# Mutating a minibinder against Aeromonas cyanophycin synthetase

The binder covers a surface of Aeromonas cyanophycin synthetase made mostly of β-strand, where charged and hydrophobic side chains mingle, bordered by loops and part of a helix. It is a 79-residue minibinder that lays its first strand along this surface. Every structure and outcome here is computed rather than measured.

Target sequence: MKQIKIALTDTFGIKHEAAVFELNYAQKTVNRVETIGTTRTEDSSVTIAYQFKYWHSEDSWTGDKQPMILTNANGSTMFGGNVNGVTDVEHVEQFCISHLVEEVLPALDPEFKVLAEA

Starting binder sequence: DRVRRRLRRLLRLFRRKNGRTIILITPEIEIFTEDGTRRITVYTFAAPNGTIVGVLIVIEDETDGEVRIQIFFVEFDPN

This is the structural model for those sequences.
Amino acid sequence: MKQIKIALTDTFGIKHEAAVFELNYAQKTVNRVETIGTTRTEDSSVTIAYQFKYWHSEDSWTGDKQPMILTNANGSTMFGGNVNGVTDVEHVEQFCISHLVEEVLPALDPEFKVLAEA
Amino acid sequence: DRVRRRLRRLLRLFRRKNGRTIILITPEIEIFTEDGTRRITVYTFAAPNGTIVGVLIVIEDETDGEVRIQIFFVEFDPN
Repeated sequence: MKQIKIALTDTFGIKHEAAVFELNYAQKTVNRVETIGTTRTEDSSVTIAYQFKYWHSEDSWTGDKQPMILTNANGSTMFGGNVNGVTDVEHVEQFCISHLVEEVLPALDPEFKVLAEA
Repeated sequence: DRVRRRLRRLLRLFRRKNGRTIILITPEIEIFTEDGTRRITVYTFAAPNGTIVGVLIVIEDETDGEVRIQIFFVEFDPN
């Protein structure tokens, strides 16, 4: 699993200067009708549900401390996206990371920052 | 592979019994965790009138580069 460093204030009010984020769980559901080699894209969709864990810092991560689970303001830890009109999403982890950064985090903490990788 | 051969065999059997049978793949589910990957594929066999005559469920688990496959088949008796 890929690690991403993010500066944010979480929904518990705790400020993290360089939290380490890692995908904890993802489920891809492909819904399509296929008659052996025939698929209609307009009737197809892919749903991805995911959950991220994070450590306060790199020291907490390398020290095997218990991670926190990213939680929205409503108390849910599951996030998701849906892509209509496609037969598949090939890179699930990349989708989850992109969706987290582009859709979830801006709403959760508008002042968040993705830190440059070392 | 084993799954493809099984599908072809079942399709031939259903076509003899029920006429022009098709295979529908819905859903296909992949679950990703730190422990590994699980893929679940549901193959549904449908007769020409839309009646479901069978379901083949394939579960593939990958853990530490090791793959385990489980196959479940349910046949439905048309009314």

Each candidate is made from, and compared with, the working design, meaning the best so far. Residues belong to the binder unless marked as the target's.

## Candidate 1: I29Q

Would I29Q make the binder better?

Result: Probably not; it looks worse. I29, in the first strand, rests against target Q27. With glutamine, the binder cannot be placed reliably, which suggests that nonpolar packing matters here.

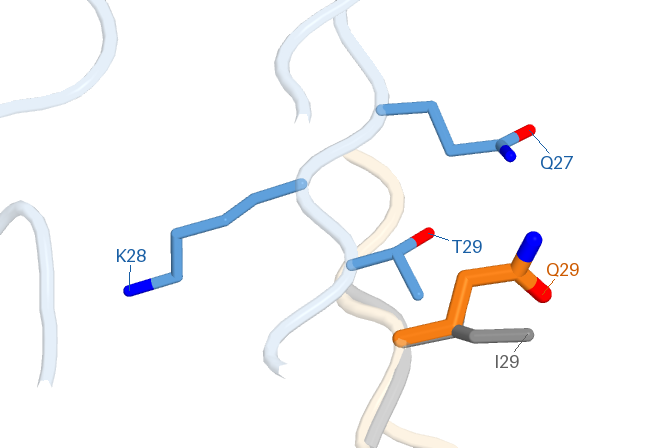
I29Q is shown with the old side chain gray, the new one orange, and target Q27, K28 and T29 blue. Dashes in these pictures mark polar contacts in a single prediction; the text counts only contacts that most of the models share.

## Candidate 2: L24N

Would L24N be expected to raise or lower binding?

Result: Neither; binding likely stays about the same. Strand residue L24 only grazes target V33, E34 and T35. Asparagine holds no lasting contact and the binder shifts, but there may be little packing to lose.

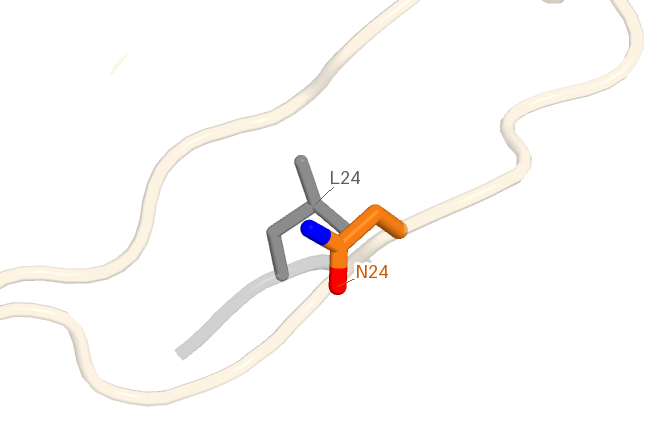
L24N is shown with the old binder laid onto the new pose.

## Candidate 3: I29E

Does I29E improve complementarity at the interface?

Result: No, predicted binding worsens. Glutamate replaces the isoleucine lying against target Q27, and no dependable pose emerges. Like glutamine, it is polar and lacks the β-branching that favors strands; either difference could matter.

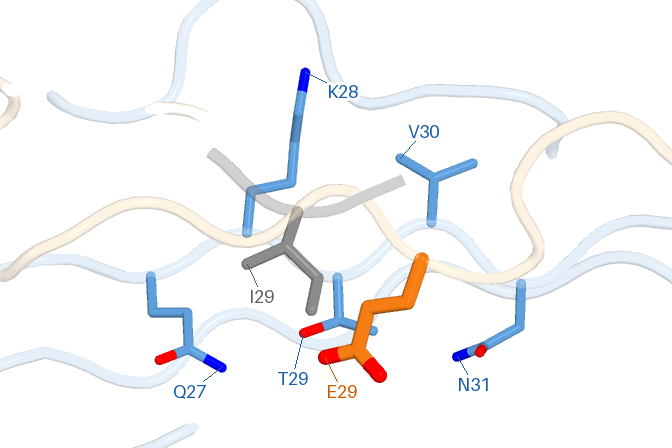
I29E is overlaid on the earlier pose beside target Q27 through N31.

## Candidate 4: I23Y

Would I23Y make the binder better?

Result: Probably not; it looks worse. I23 leans from the strand onto target I36, whereas tyrosine leaves the binder's placement uncertain. The ring may be too bulky for this spot.

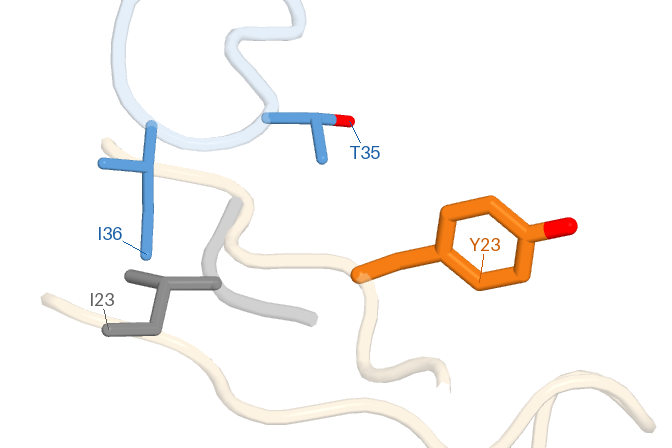
I23Y is overlaid on the earlier pose beside target T35 and I36.

## Candidate 5: I25K

Would I25K be expected to raise or lower binding?

Result: Neither; it likely changes little. Lysine keeps this strand position's packing against target E34, adds a salt bridge and backbone hydrogen bond to it, and reaches target I36. I23 and L24 also gain contacts. Why these additions bring no benefit is unclear.

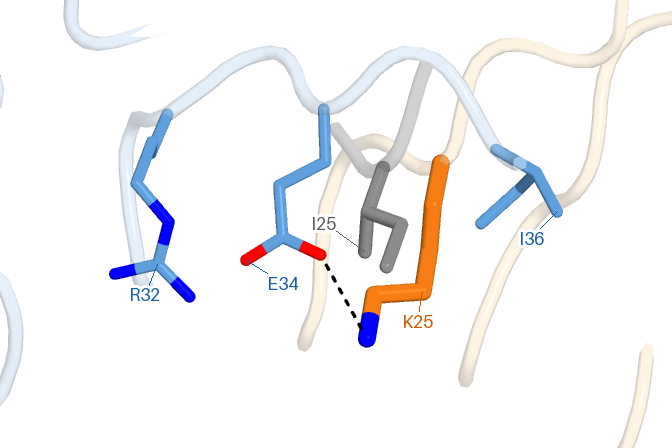
I25K is shown with target R32, E34 and I36.

## Candidate 6: E30K

Does E30K improve the fit to the target?

Result: No, modelled binding worsens. Strand residue E30 meets target K28 through a backbone hydrogen bond, packing and a salt bridge. Lysine yields no trustworthy pose, plausibly because two positive charges would face each other.

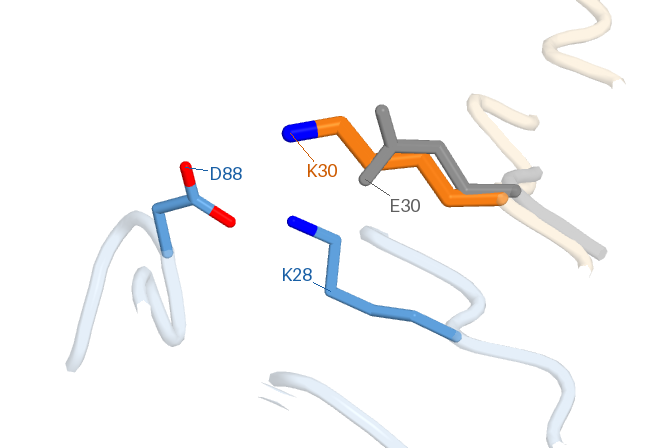
E30K is overlaid on the earlier pose beside target K28 and D88.

## Candidate 7: E34Y

Would E34Y make the binder better?

Result: Probably not; it looks worse. Binder E34, in a loop, forms a salt bridge with target K53 while lying near like-charged target E22. With tyrosine, docking becomes uncertain, so the attraction may outweigh the repulsion.

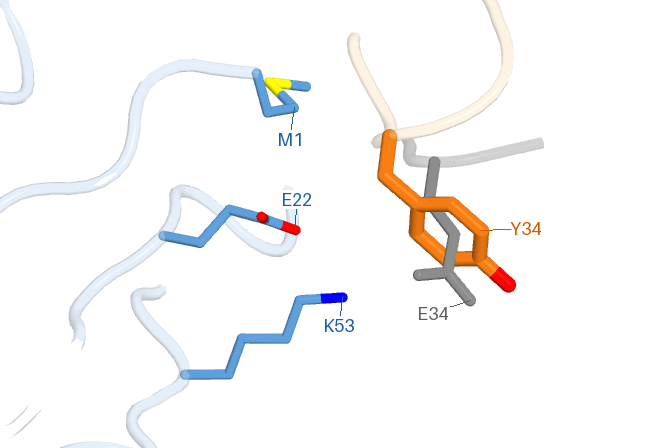
E34Y is shown with target M1, E22 and K53.

## Candidate 8: L11I

Would L11I be expected to raise or lower binding?

Result: Raise it, most likely by a lot. In the first helix, L11 only brushes target I36, while isoleucine settles against it. R15 gains packing and a hydrogen bond to the backbone of target G37, and I22 gains a backbone bond with target I36, although I23 and E30 lose packing. Moving the side chain's branch point apparently seats the helix better. This becomes the working design.

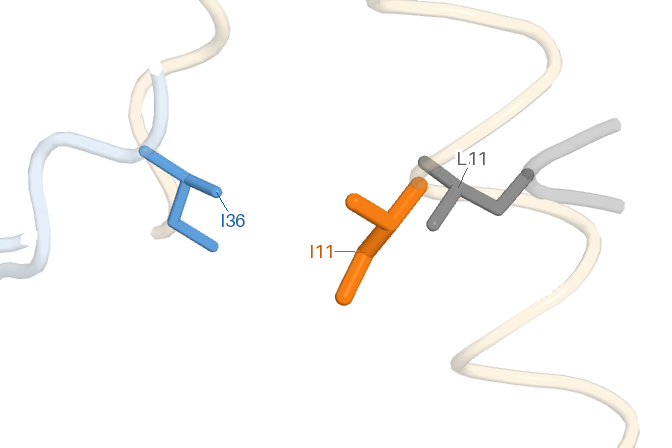
L11I is shown with target I36.

## Candidate 9: I23K and T26L

Do I23K and T26L together improve complementarity?

Result: No, predicted binding worsens sharply. In the strand, position 23 remains marginal to the interface, while L26 keeps the backbone bond to target R32 and adds packing against target R32 and E34. However, R15 releases target G37. That loss may contribute, but neither mutation can be blamed alone.

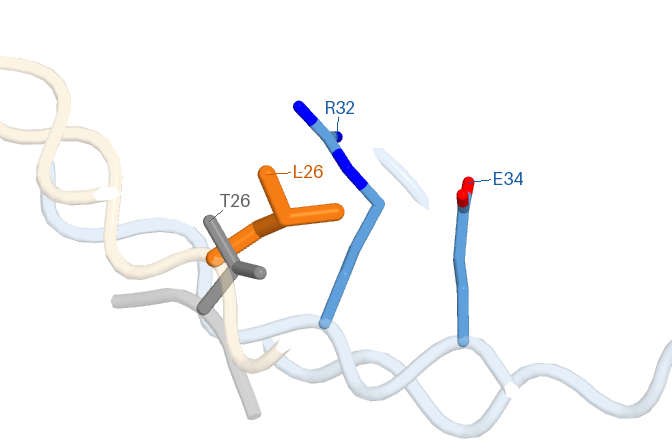
T26L is shown with target R32 and E34.

## Candidate 10: L24K

Would L24K make the binder better?

Result: Probably not; it looks far worse. L24 now pairs its backbone with target E34 and lies against target I36. Lysine trades both for packing against target V33, and R15 loses target G37. Unlike in candidate 2, leucine has real contacts to lose, which may explain the difference.

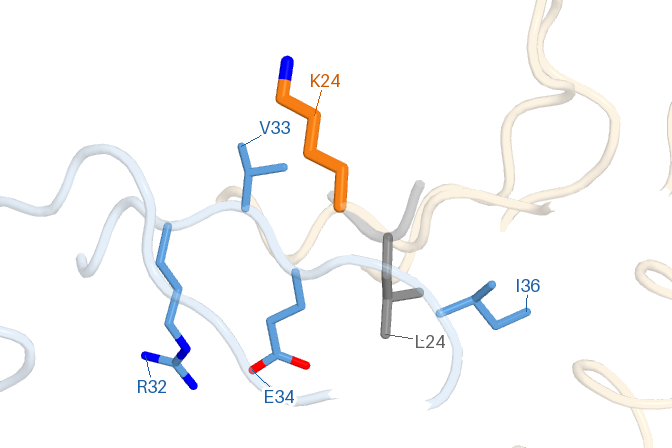
L24K is shown with target R32, V33, E34 and I36.

## Candidate 11: R20G and F32I

Would R20G with F32I be expected to raise or lower binding?

Result: Raise it, most likely. Loop position 20 only skims target I36 and G37 either way. Strand position 32 keeps its backbone bond to target A26 and its contact with target V92, while its other packing moves from target A26 to M1. E30 regains packing against target K28. The credit cannot be divided, and both mutations join the working design.

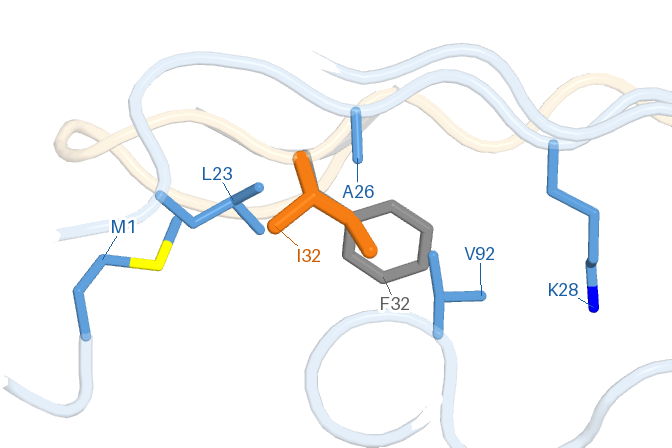
F32I is shown with target M1, L23, A26, K28 and V92.

## Candidate 12: E34I

Does E34I improve complementarity at the interface?

Result: No, computed binding worsens. Isoleucine gives up the salt bridge to target K53 and hardly reaches the surrounding surface. As with tyrosine, relieving repulsion from target E22 seems insufficient compensation.

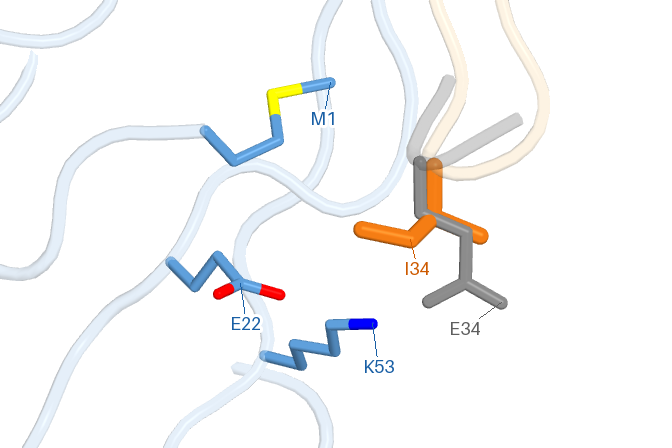
E34I is shown with target M1, E22 and K53.

## Candidate 13: E28I

Would E28I make the binder better?

Result: Probably not; it looks far worse. Strand residue E28 makes a backbone bond with target V30 and a salt bridge with target R32, despite nearby acidic target D88. Isoleucine keeps no stable contact and the binder docks differently, suggesting that glutamate helps position the strand.

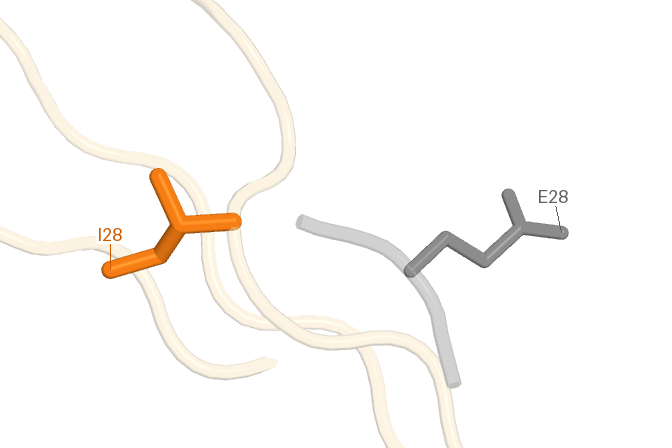
E28I is shown with the old binder laid onto the new pose.

## Candidate 14: E30V

Would E30V be expected to raise or lower binding?

Result: Lower it, most likely. Valine preserves the backbone bond and packing with target K28, but not the salt bridge. E28 also loses its bridge to target R32, though I32 gains contact with target V89. Together with E30K, this argues for negative charge here.

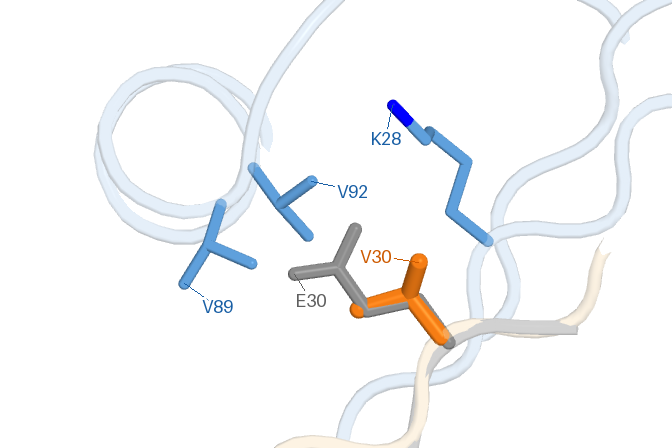
E30V is shown with target K28, V89 and V92.

## Candidate 15: P27N

Does P27N improve the fit to the target?

Result: Yes, predicted binding improves greatly. Proline scarcely meets target V30 and N31, whereas asparagine hydrogen-bonds to target N31. E28 switches its salt bridge from target R32 to K28 and settles against target V30. Proline is rigid and lacks a backbone NH, so replacing it may also ease the strand. P27N joins the working design.

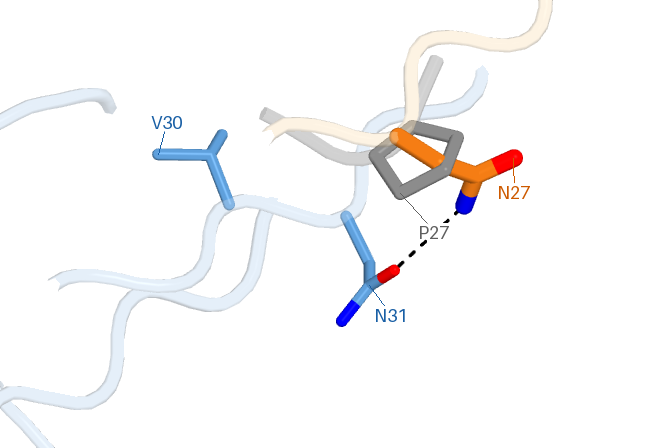
P27N is shown with target V30 and N31.

## Candidate 16: I25W

Would I25W make the binder better?

Result: Probably not; it looks unchanged. I25 now rests against target V33, and tryptophan does the same. Given the similar outcome with lysine, this position seems tolerant.

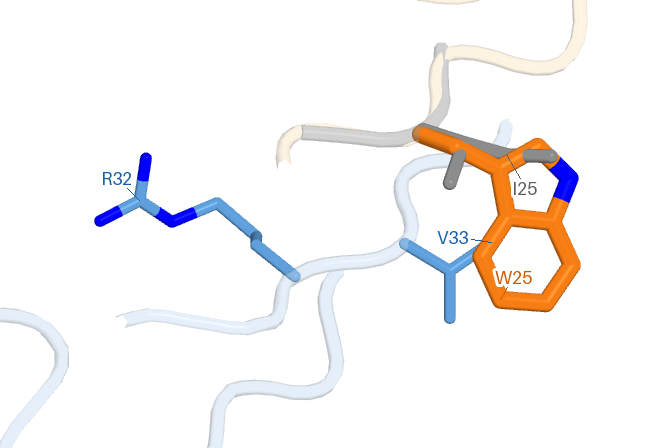
I25W is shown with target R32 and V33.

## Candidate 17: I22E

Would I22E be expected to raise or lower binding?

Result: Lower it, most likely. The strand's backbone bond to target I36 survives, but I11 loses target I36 and R15 loses target G37. Isoleucine at 22 may help hold the helix in place.

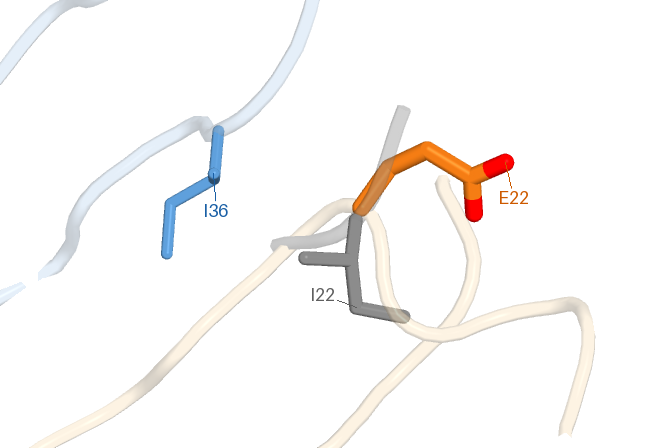
I22E is shown with target I36.

## Candidate 18: E28D

Does E28D improve complementarity at the interface?

Result: No, modelled binding worsens. Aspartate retains the backbone bond to target V30 but loses the packing there and the salt bridge to target K28. It has the same charge as glutamate but probably too little reach.

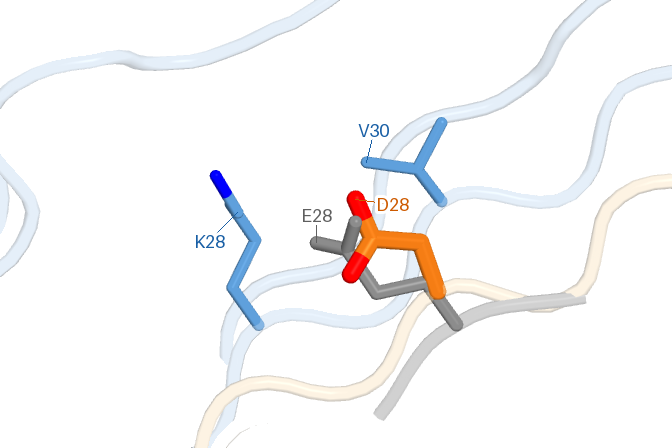
E28D is shown with target K28 and V30.

## What this target wants from a binder

The best design is candidate 15, which carries L11I, R20G, P27N and F32I and is predicted to bind far better than the start.

Final binder sequence: DRVRRRLRRLIRLFRRKNGGTIILITNEIEIITEDGTRRITVYTFAAPNGTIVGVLIVIEDETDGEVRIQIFFVEFDPN

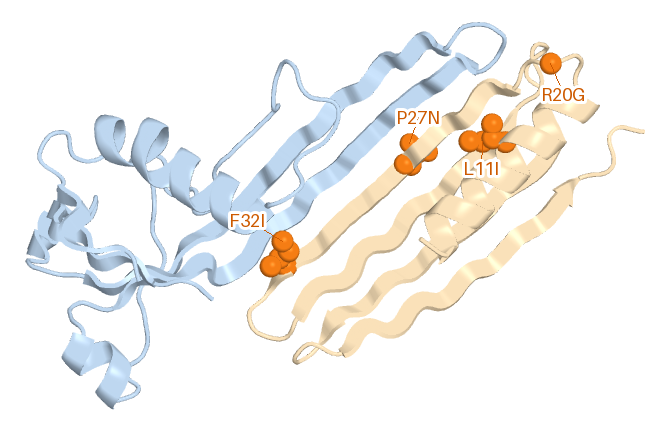
The final complex shows the target in pale blue and the binder in pale orange, with side chains changed from the start as orange spheres.

The predictions favor a strand whose positions 22, 24, 26, 28, 30 and 32 pair backbones with target I36, E34, R32, V30, K28 and A26, respectively. They favor glutamates at 28 and 30 for target K28, another at 34 for target K53, and asparagine at 27 for target N31.

The favored hydrophobic contacts are I11 and L24 against target I36, I29 against target Q27, and I32 against target V92. R15 holds target G37, apparently with support from I22.

The predictions discourage removing or reversing those acidic charges, shortening E28, keeping proline at 27, placing tyrosine at 23, making 29 polar, and introducing glutamate at 22 or lysine at 24. Position 25 accepts charge or bulk without an expected gain.